The target is an ImmA/IrrE family metallo-endopeptidase from Turicibacter sanguinis, possibly just one domain of it. The site is a set of strands and their adjoining loops, and the binder is a helical miniprotein of 71 residues.

Target sequence: MKVNRLDNFISNIYKNLNILHINELNIEQLGKAFKVPICYTELGSAYIRQNVRCVILVDSTKELHLQKEEFYHELSHFILDHHLCDNKMLIDYFEAKADNLVPYLAIPLHMLNECDLKSPFVVQELSQSFGVSYDLVFKRLEQIKLYSKE

Starting binder: DIDDFVDFVKVVFEKYVKKHKGISKKKIKKFLRALAIALLKSDDDFFDDFDDFDDFVSFFVKKVLEKIFKK

The predicted pose of the binder on its target:
Amino acid sequence: MKVNRLDNFISNIYKNLNILHINELNIEQLGKAFKVPICYTELGSAYIRQNVRCVILVDSTKELHLQKEEFYHELSHFILDHHLCDNKMLIDYFEAKADNLVPYLAIPLHMLNECDLKSPFVVQELSQSFGVSYDLVFKRLEQIKLYSKE
Amino acid sequence: DIDDFVDFVKVVFEKYVKKHKGISKKKIKKFLRALAIALLKSDDDFFDDFDDFDDFVSFFVKKVLEKIFKK
């Protein structure tokens, strides 16, 4: 499992699309940046692709933080389709890790400089800033701790 | 082009909408309209040419329904 490679992988995609700051992490701006159509629906979130066309469907019946997390899950599938090399072994590896991409998409490495990671209220502050659940913030903080130690 | 959009909307209907049992025709039309708007707004070829976007969306949804239900 290559957590530091995933940090760089996701942050480089975002930087190439000029997604540099926390206030740019919203569904509408990301859909525009990635050039993927976004459709809100009551029938559940999904990613559908056929040939060169695709759409991300976001379940509008969910609370906003859940809509955003489901969007990141579907965006993970879009990224795996469009940003992997032709190496089949790497493609299979990242497809198995699609849900693992969500913490990196939601709280990207290059945006952590806007955060106070030493705050006693860091979980609530990150959840509010990035618009995601406490559970996702906990997962991300554990990843960051693992790679900050020798 | 319009036929390419219609074909993709048919794919979305078959892979996504058909899996939901008991969906009313009204909800299907609402979904198809929302999907058409999302696809058309993201396509540079059609976005700048519309004087009456709502009428074109309604025409587009009608064409999709004809293709899906053979009307």
């Amino acid at each position: 499992m290559k957590v530091n490679r995933l940090d760089n992988f996701i942050s480089n995609i975002y930087k190439n699309l000029n997604i540099l700051h926390i206030n740019e992490l919203n569904i509408e701006q990301l859909g525009k940046a990635f050039k993927v159509p976004i459709c809100y629906t009551e029938l559940g979130s999904a990613y559908i692709r056929q040939n060169v066309r695709c759409v991300i469907l976001v379940d509008s019946t969910k609370e906003l933080h859940l809509q955003k997390e489901e969007f990141y899950h579907e965006l993970s599938h879009f990224i795996l389709d469009h940003h992997l090399c032709d190496n089949k072994m790497l493609i299979d590896y990242f497809e198995a890790k699609a849900d693992n991409l969500v913490p990196y998409l939601a709280i990207p490495l290059h945006m952590l400089n806007e955060c106070d990671l030493k705050s006693p209220f860091v979980v609530q502050e990150l959840s509010q800033s990035f618009g995601v659940s406490y559970d996702l913030v906990f997962k991300r903080l554990e990843q960051i701790k693992l790679y900050s130690k020798e | 082009d319009i036929d390419d959009f219609v074909d993709f909307v048919k794919v979305v209907f078959e892979k996504y909408v058909k899996k939901h049992k008991g969906i009313s025709k009204k909800k299907i039309k609402k979904f198809l309209r929302a999907l058409a708007i999302a696809l058309l707004k993201s396509d540079d070829d059609f976005f700048d040419d519309f004087d009456d976007f709502d009428d074109f969306v309604s025409f587009f949804v009608k064409k999709v329904l004809e293709k899906i239900f053979k009307k």

The binder's first helix lies along target Ile48, Gln50 and Arg53 and reaches the loop around Leu43. Its second helix covers target Pro37, Cys39, Thr41, Val55 and Leu57. All structures and outcomes here are model predictions, untested by experiment. Each step mutates the current lead, initially the starting binder, and is compared with it.

Once Ala34Asp is in the sequence, affinity is predicted to be about the same. Either side chain only grazes target Cys39 and Tyr40 from the second helix. Binder Lys30 loses its salt bridge to target Glu42, and the mutation is not kept.

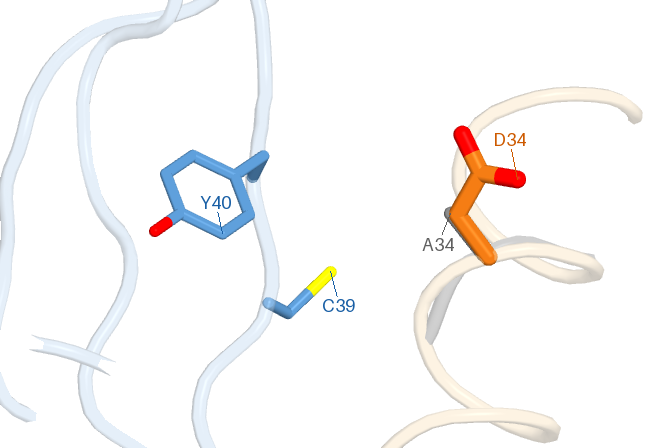
Ala34Asp beside target Cys39 and Tyr40, with the old side chain gray, the new one orange and target residues blue. Dashes in these pictures mark polar contacts in a single prediction; the discussion ignores those that don't recur across predictions.

The Phe5Tyr + Phe8Trp + Lys15Gln + Ala38Ile variant's predicted engagement fades sharply, with no reliable placement on the target. The original residues all touch it, Phe8 most broadly. Crowding is plausible, but no single mutation can be blamed.

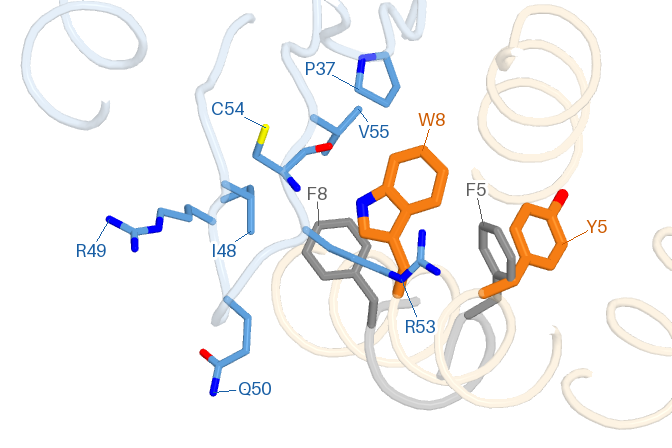
Phe8Trp and Phe5Tyr overlaid on the earlier pose, near target Ile48, Gln50, Arg53 and Val55.

Phe8Asn appears to leave predicted binding about where it was. The ring's packing from target Ile48 across to Val55 gives way to hydrogen bonds with Gln50 and the Arg49 backbone. The binder shifts, bringing its Phe5 onto target Ile48 and Gln50, which may compensate. The starting binder remains the current lead.

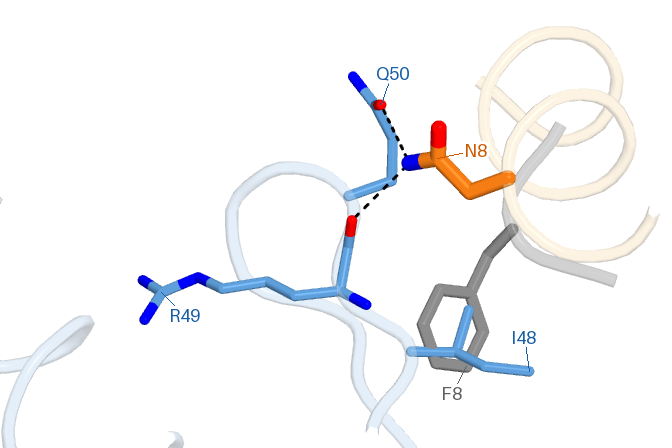
Phe8Asn near target Ile48, Arg49 and Gln50, with the old binder overlaid on the new pose.

With Asp4Glu + Tyr16His + His20Met + Phe60Ile, affinity is expected to be higher. Glu4 keeps the salt bridge to target Arg53. His16, in the first helix, loses the hydrogen bond to target Thr41, keeps those to the Leu43 and Gly44 backbone, and gains packing on Ile48. Met20, in the following loop, gives up a backbone hydrogen bond but still rests on target Leu43, now joined by binder Val17. Position 60, in the third helix, makes no lasting contact either way. A better nonpolar fit may be responsible, though the credit cannot be divided. This becomes the current lead.

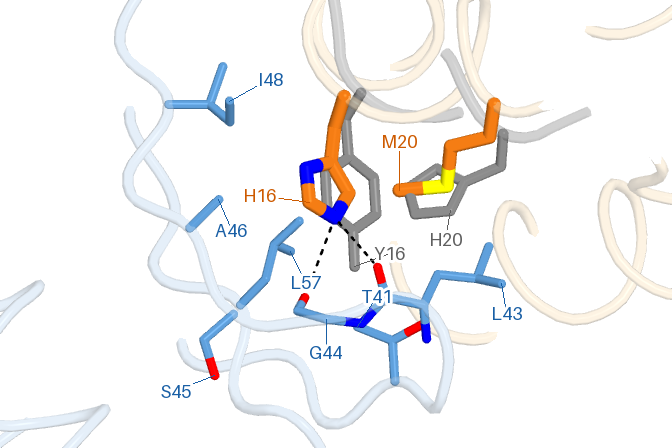
Tyr16His and His20Met near target Thr41, Leu43, Gly44, Ala46, Ile48 and Leu57.

The Lys15Arg variant's engagement likely remains steady in the model. Both long, positive side chains lie against target Ile48 and hydrogen-bond to Gln50 and the Arg49 backbone, so they seem interchangeable. Lysine stays.

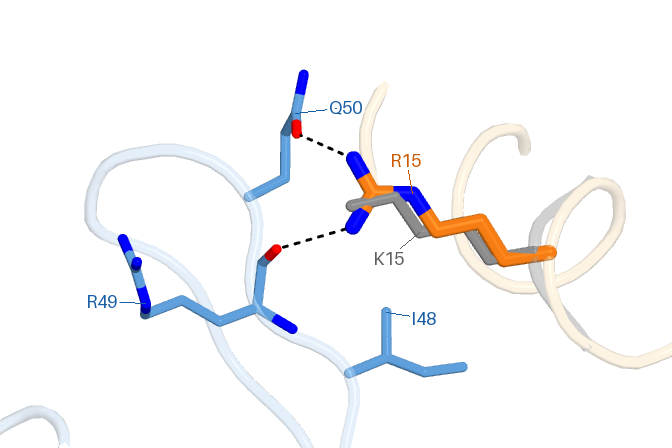
Lys15Arg beside target Ile48, Arg49 and Gln50.

Val11His + Val12His + Met20Trp + Leu35Val appears to impair predicted binding severely, leaving no trustworthy pose. The original residues give nonpolar cover to target Gln50, Ile48, Val55, Leu43 and Cys39. Polar rings and altered sizes could spoil that fit in several places.

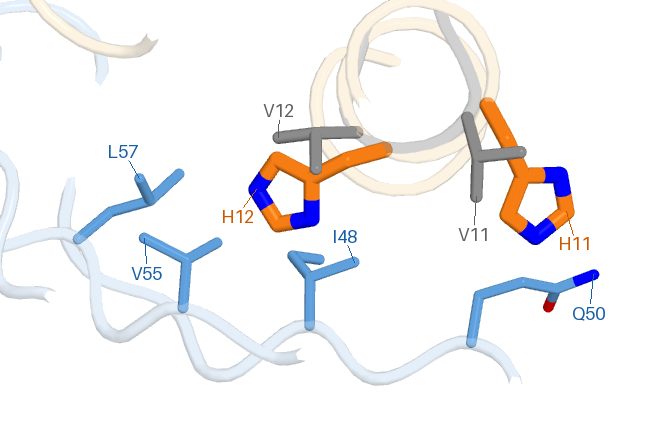
Val12His and Val11His overlaid on the earlier pose, near target Ile48, Gln50, Val55 and Leu57.

Once Ala38Leu is in place, computed affinity is lower. Alanine in the second helix touches target Cys39, while leucine also reaches Pro37 and Ile38. However, binder Val12 leaves target Val55, and binder Lys15 loses its hydrogen bond to target Gln50. The added bulk may unseat the first helix.

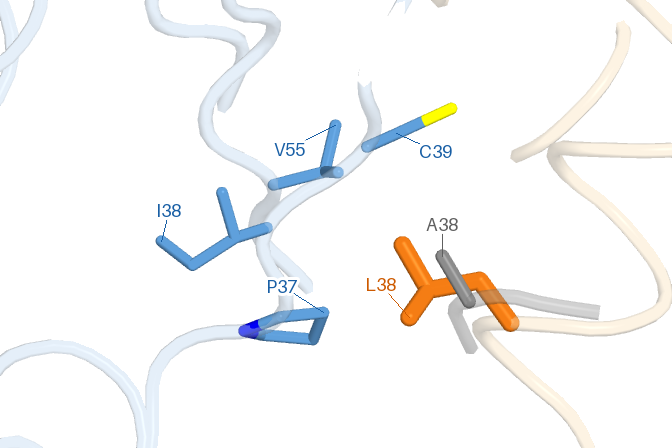
Ala38Leu near target Pro37, Ile38, Cys39 and Val55.

The Phe8Val variant's modelled engagement drops steeply. Valine still touches target Gln50 and Arg53 but no longer reaches Cys54 or Val55, and binder Glu4 loses its salt bridge. It seems too short to replace the ring and cannot offer asparagine's hydrogen bonds instead.

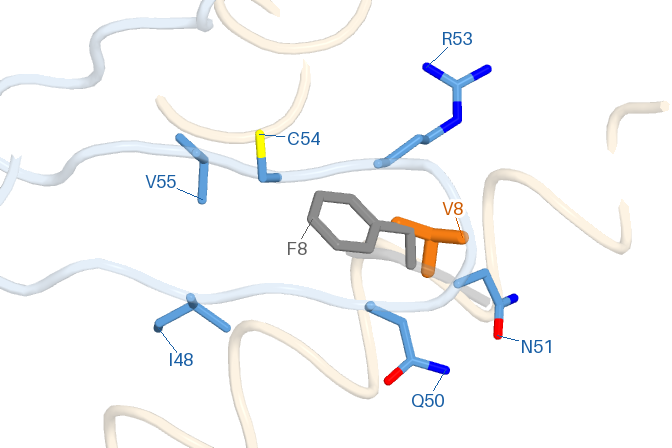
Phe8Val near target Gln50, Arg53, Cys54 and Val55.

Phe5Ile + Phe8Leu + Met20Gln + Leu35Gln is predicted to weaken binding greatly, and no dependable complex emerges. Binder Phe5 is marginal here, but the other mutations remove the ring at position 8 and put amides where nonpolar groups met target Leu43, Cys39 and Val55. Their separate costs are unknown.

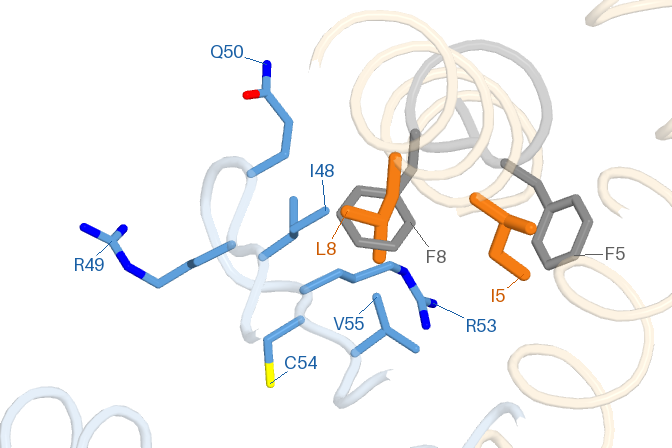
Phe8Leu and Phe5Ile near target Ile48, Gln50, Arg53 and Val55.

With Leu35Phe alone, predicted affinity is far lower and the binder's placement becomes uncertain. Leucine sits in the second helix against target Cys39 and Val55. Phenylalanine is also hydrophobic, so its size and flat shape are the likely problem.

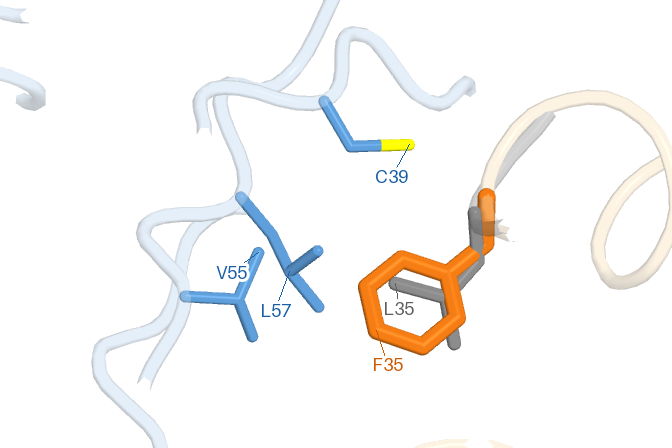
Leu35Phe near target Cys39, Val55 and Leu57.

The Phe31Leu variant's engagement fades in the prediction. Leucine, also in the second helix, keeps target Thr41 and Leu43 but misses Leu57, and binder Met20 comes off target Leu43. The larger ring apparently holds this nonpolar cluster together.

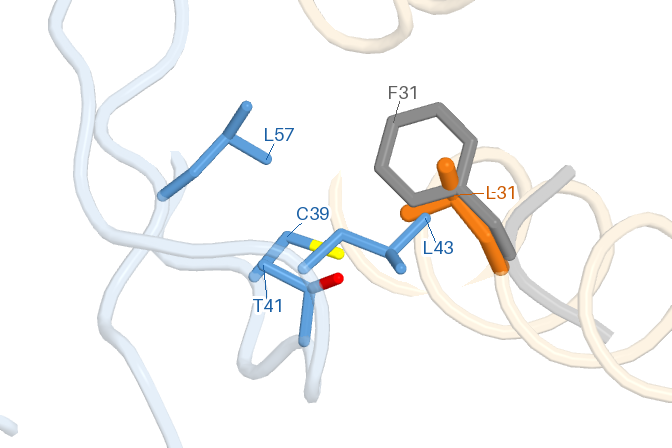
Phe31Leu near target Thr41, Leu43 and Leu57.

Lys15Glu + Lys27Leu + Leu35Gly + Leu39Ile appears to damage modelled binding badly, with no credible pose. Binder Lys27 hardly meets the target, but Lys15 supplies hydrogen bonds and the leucines together cover target Pro37, Cys39 and Val55. Charge reversal or a helix-loosening glycine could each contribute.

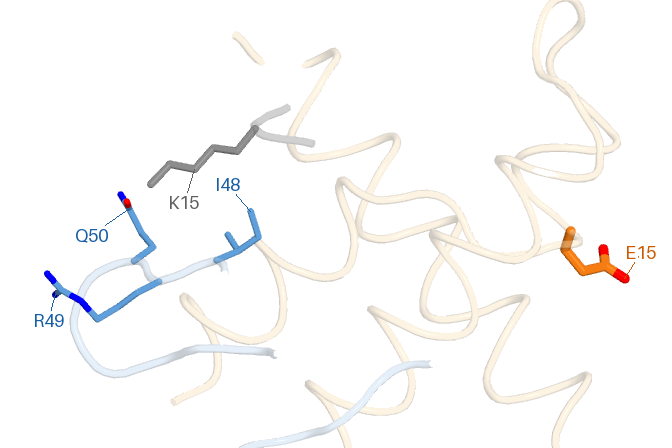
Lys15Glu overlaid on the earlier pose, beside target Ile48, Arg49 and Gln50.

Once Leu35Tyr is introduced, affinity is expected to be much lower. The ring keeps target Cys39 but contacts Leu57 in place of Val55, while binder Lys15 loses its hydrogen bonds and His16 its bond to target Leu43. As with phenylalanine, an aromatic seems not to fit, and the disturbance reaches the first helix.

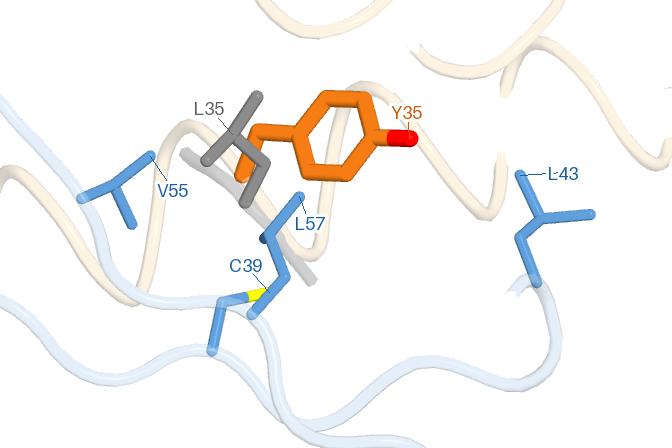
Leu35Tyr near target Cys39, Leu43, Val55 and Leu57.

The Phe8His variant's computed engagement weakens. Histidine holds none of phenylalanine's contacts steadily, and the links from binder Glu4 to target Arg53 and binder Lys15 to target Gln50 disappear. This polar ring seems to supply neither the packing nor substitute hydrogen bonds.

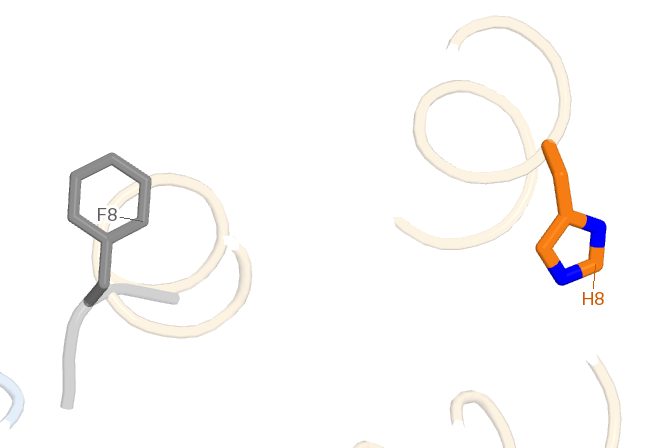
Phe8His with the old binder overlaid on the new pose and no target residue close enough to draw.

Phe8Glu + Val12Asp + Lys15Glu + Ala38Met appears to cut predicted binding drastically, and the model finds no convincing pose. Carboxylates now line the helix face that covered target Ile48 and Val55, where burying them would be costly. The larger residue at 38 may add to the problem.

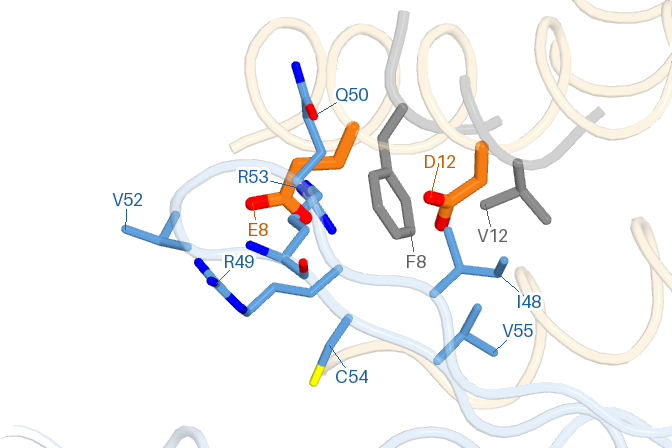
Phe8Glu and Val12Asp overlaid on the earlier pose, near target Ile48, Gln50, Arg53 and Val55.

With His16Tyr + Met20Tyr + Phe31Glu + Leu35Trp, modelled affinity is far lower. Tyr16 loses target Ile48, although Tyr20 gains a hydrogen bond to the Leu43 backbone. Glu31 hydrogen-bonds to target Thr41 but leaves Leu57 and approaches the like-charged Glu42. Trp35 abandons target Val55 for Leu43 and Leu57, and binder Lys15 again loses its hydrogen bonds. Repulsion and crowding may both matter.

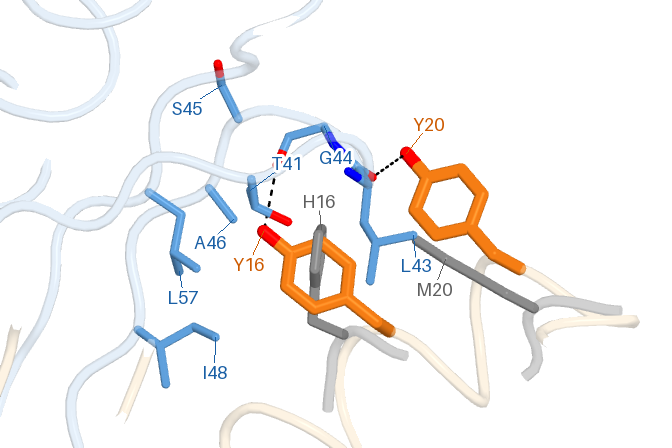
His16Tyr and Met20Tyr near target Thr41, Leu43, Gly44, Ile48 and Leu57.

The Ala34Asp variant, now built on the current lead, is predicted to engage the target more strongly. Aspartate still only brushes target Cys39 and Tyr40, so the contacts do not explain the gain or why it was absent earlier. This variant becomes the current lead.

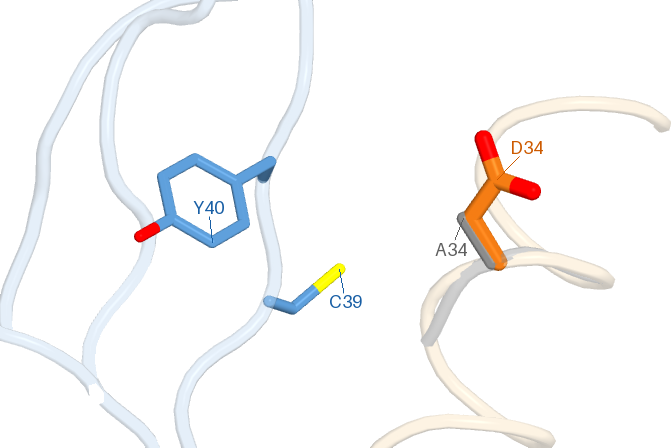
Ala34Asp beside target Cys39 and Tyr40.

Phe31Lys appears to impair predicted binding heavily. Lysine forms a salt bridge with target Glu42 but gives up the packing on Thr41, Leu43 and Leu57. The binder shifts, and its Glu4 loses the salt bridge to target Arg53. An ion pair seems a poor exchange for this ring.

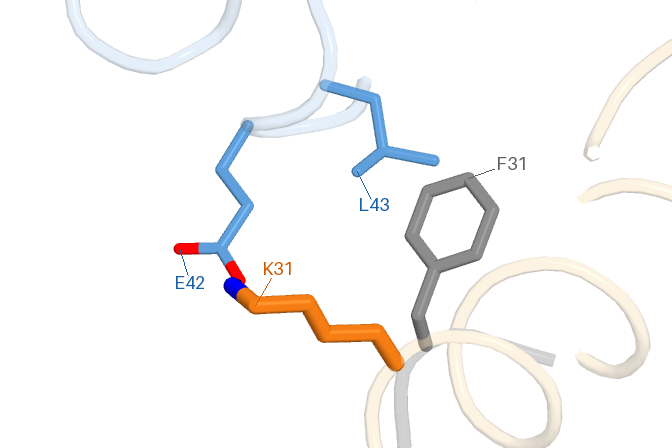
Phe31Lys near target Glu42 and Leu43, with the old binder overlaid on the new pose.

The best design carries Asp4Glu + Tyr16His + His20Met + Ala34Asp + Phe60Ile. It is predicted to bind better than the starting binder, and its interface is modelled with confidence.

Final binder: DIDEFVDFVKVVFEKHVKKMKGISKKKIKKFLRDLAIALLKSDDDFFDDFDDFDDFVSFIVKKVLEKIFKK

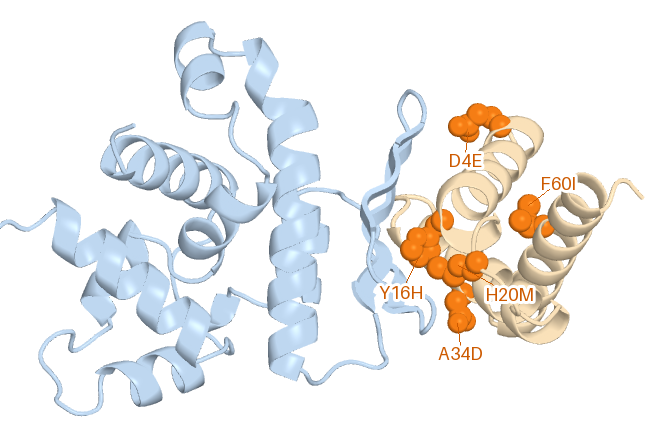
The final complex, with the target pale blue, the binder pale orange and the changed side chains as orange spheres.

For this target, the predictions favor well-fitted nonpolar packing bordered by polar contacts. On the binder's second helix, that means phenylalanine at 31 over target Thr41, Leu43 and Leu57, leucine at 35 against Cys39 and Val55, and a small residue at 38. On the first helix, phenylalanine at 8 outperforms valine and histidine, although asparagine holds its own in the starting binder with a shifted pose. Lysine or arginine at 15 serves target Gln50 and the Arg49 backbone.

The best design also has Val12 against target Ile48 and Val55, Glu4 paired with target Arg53, and His16 and Met20 at the target's Leu43 loop, though none of these is assessed alone. Aspartate at 34 helps in only one background. The predictions argue against aromatics at 35, added bulk at 38, and a smaller or charged residue at 31, even when the replacement makes new contacts.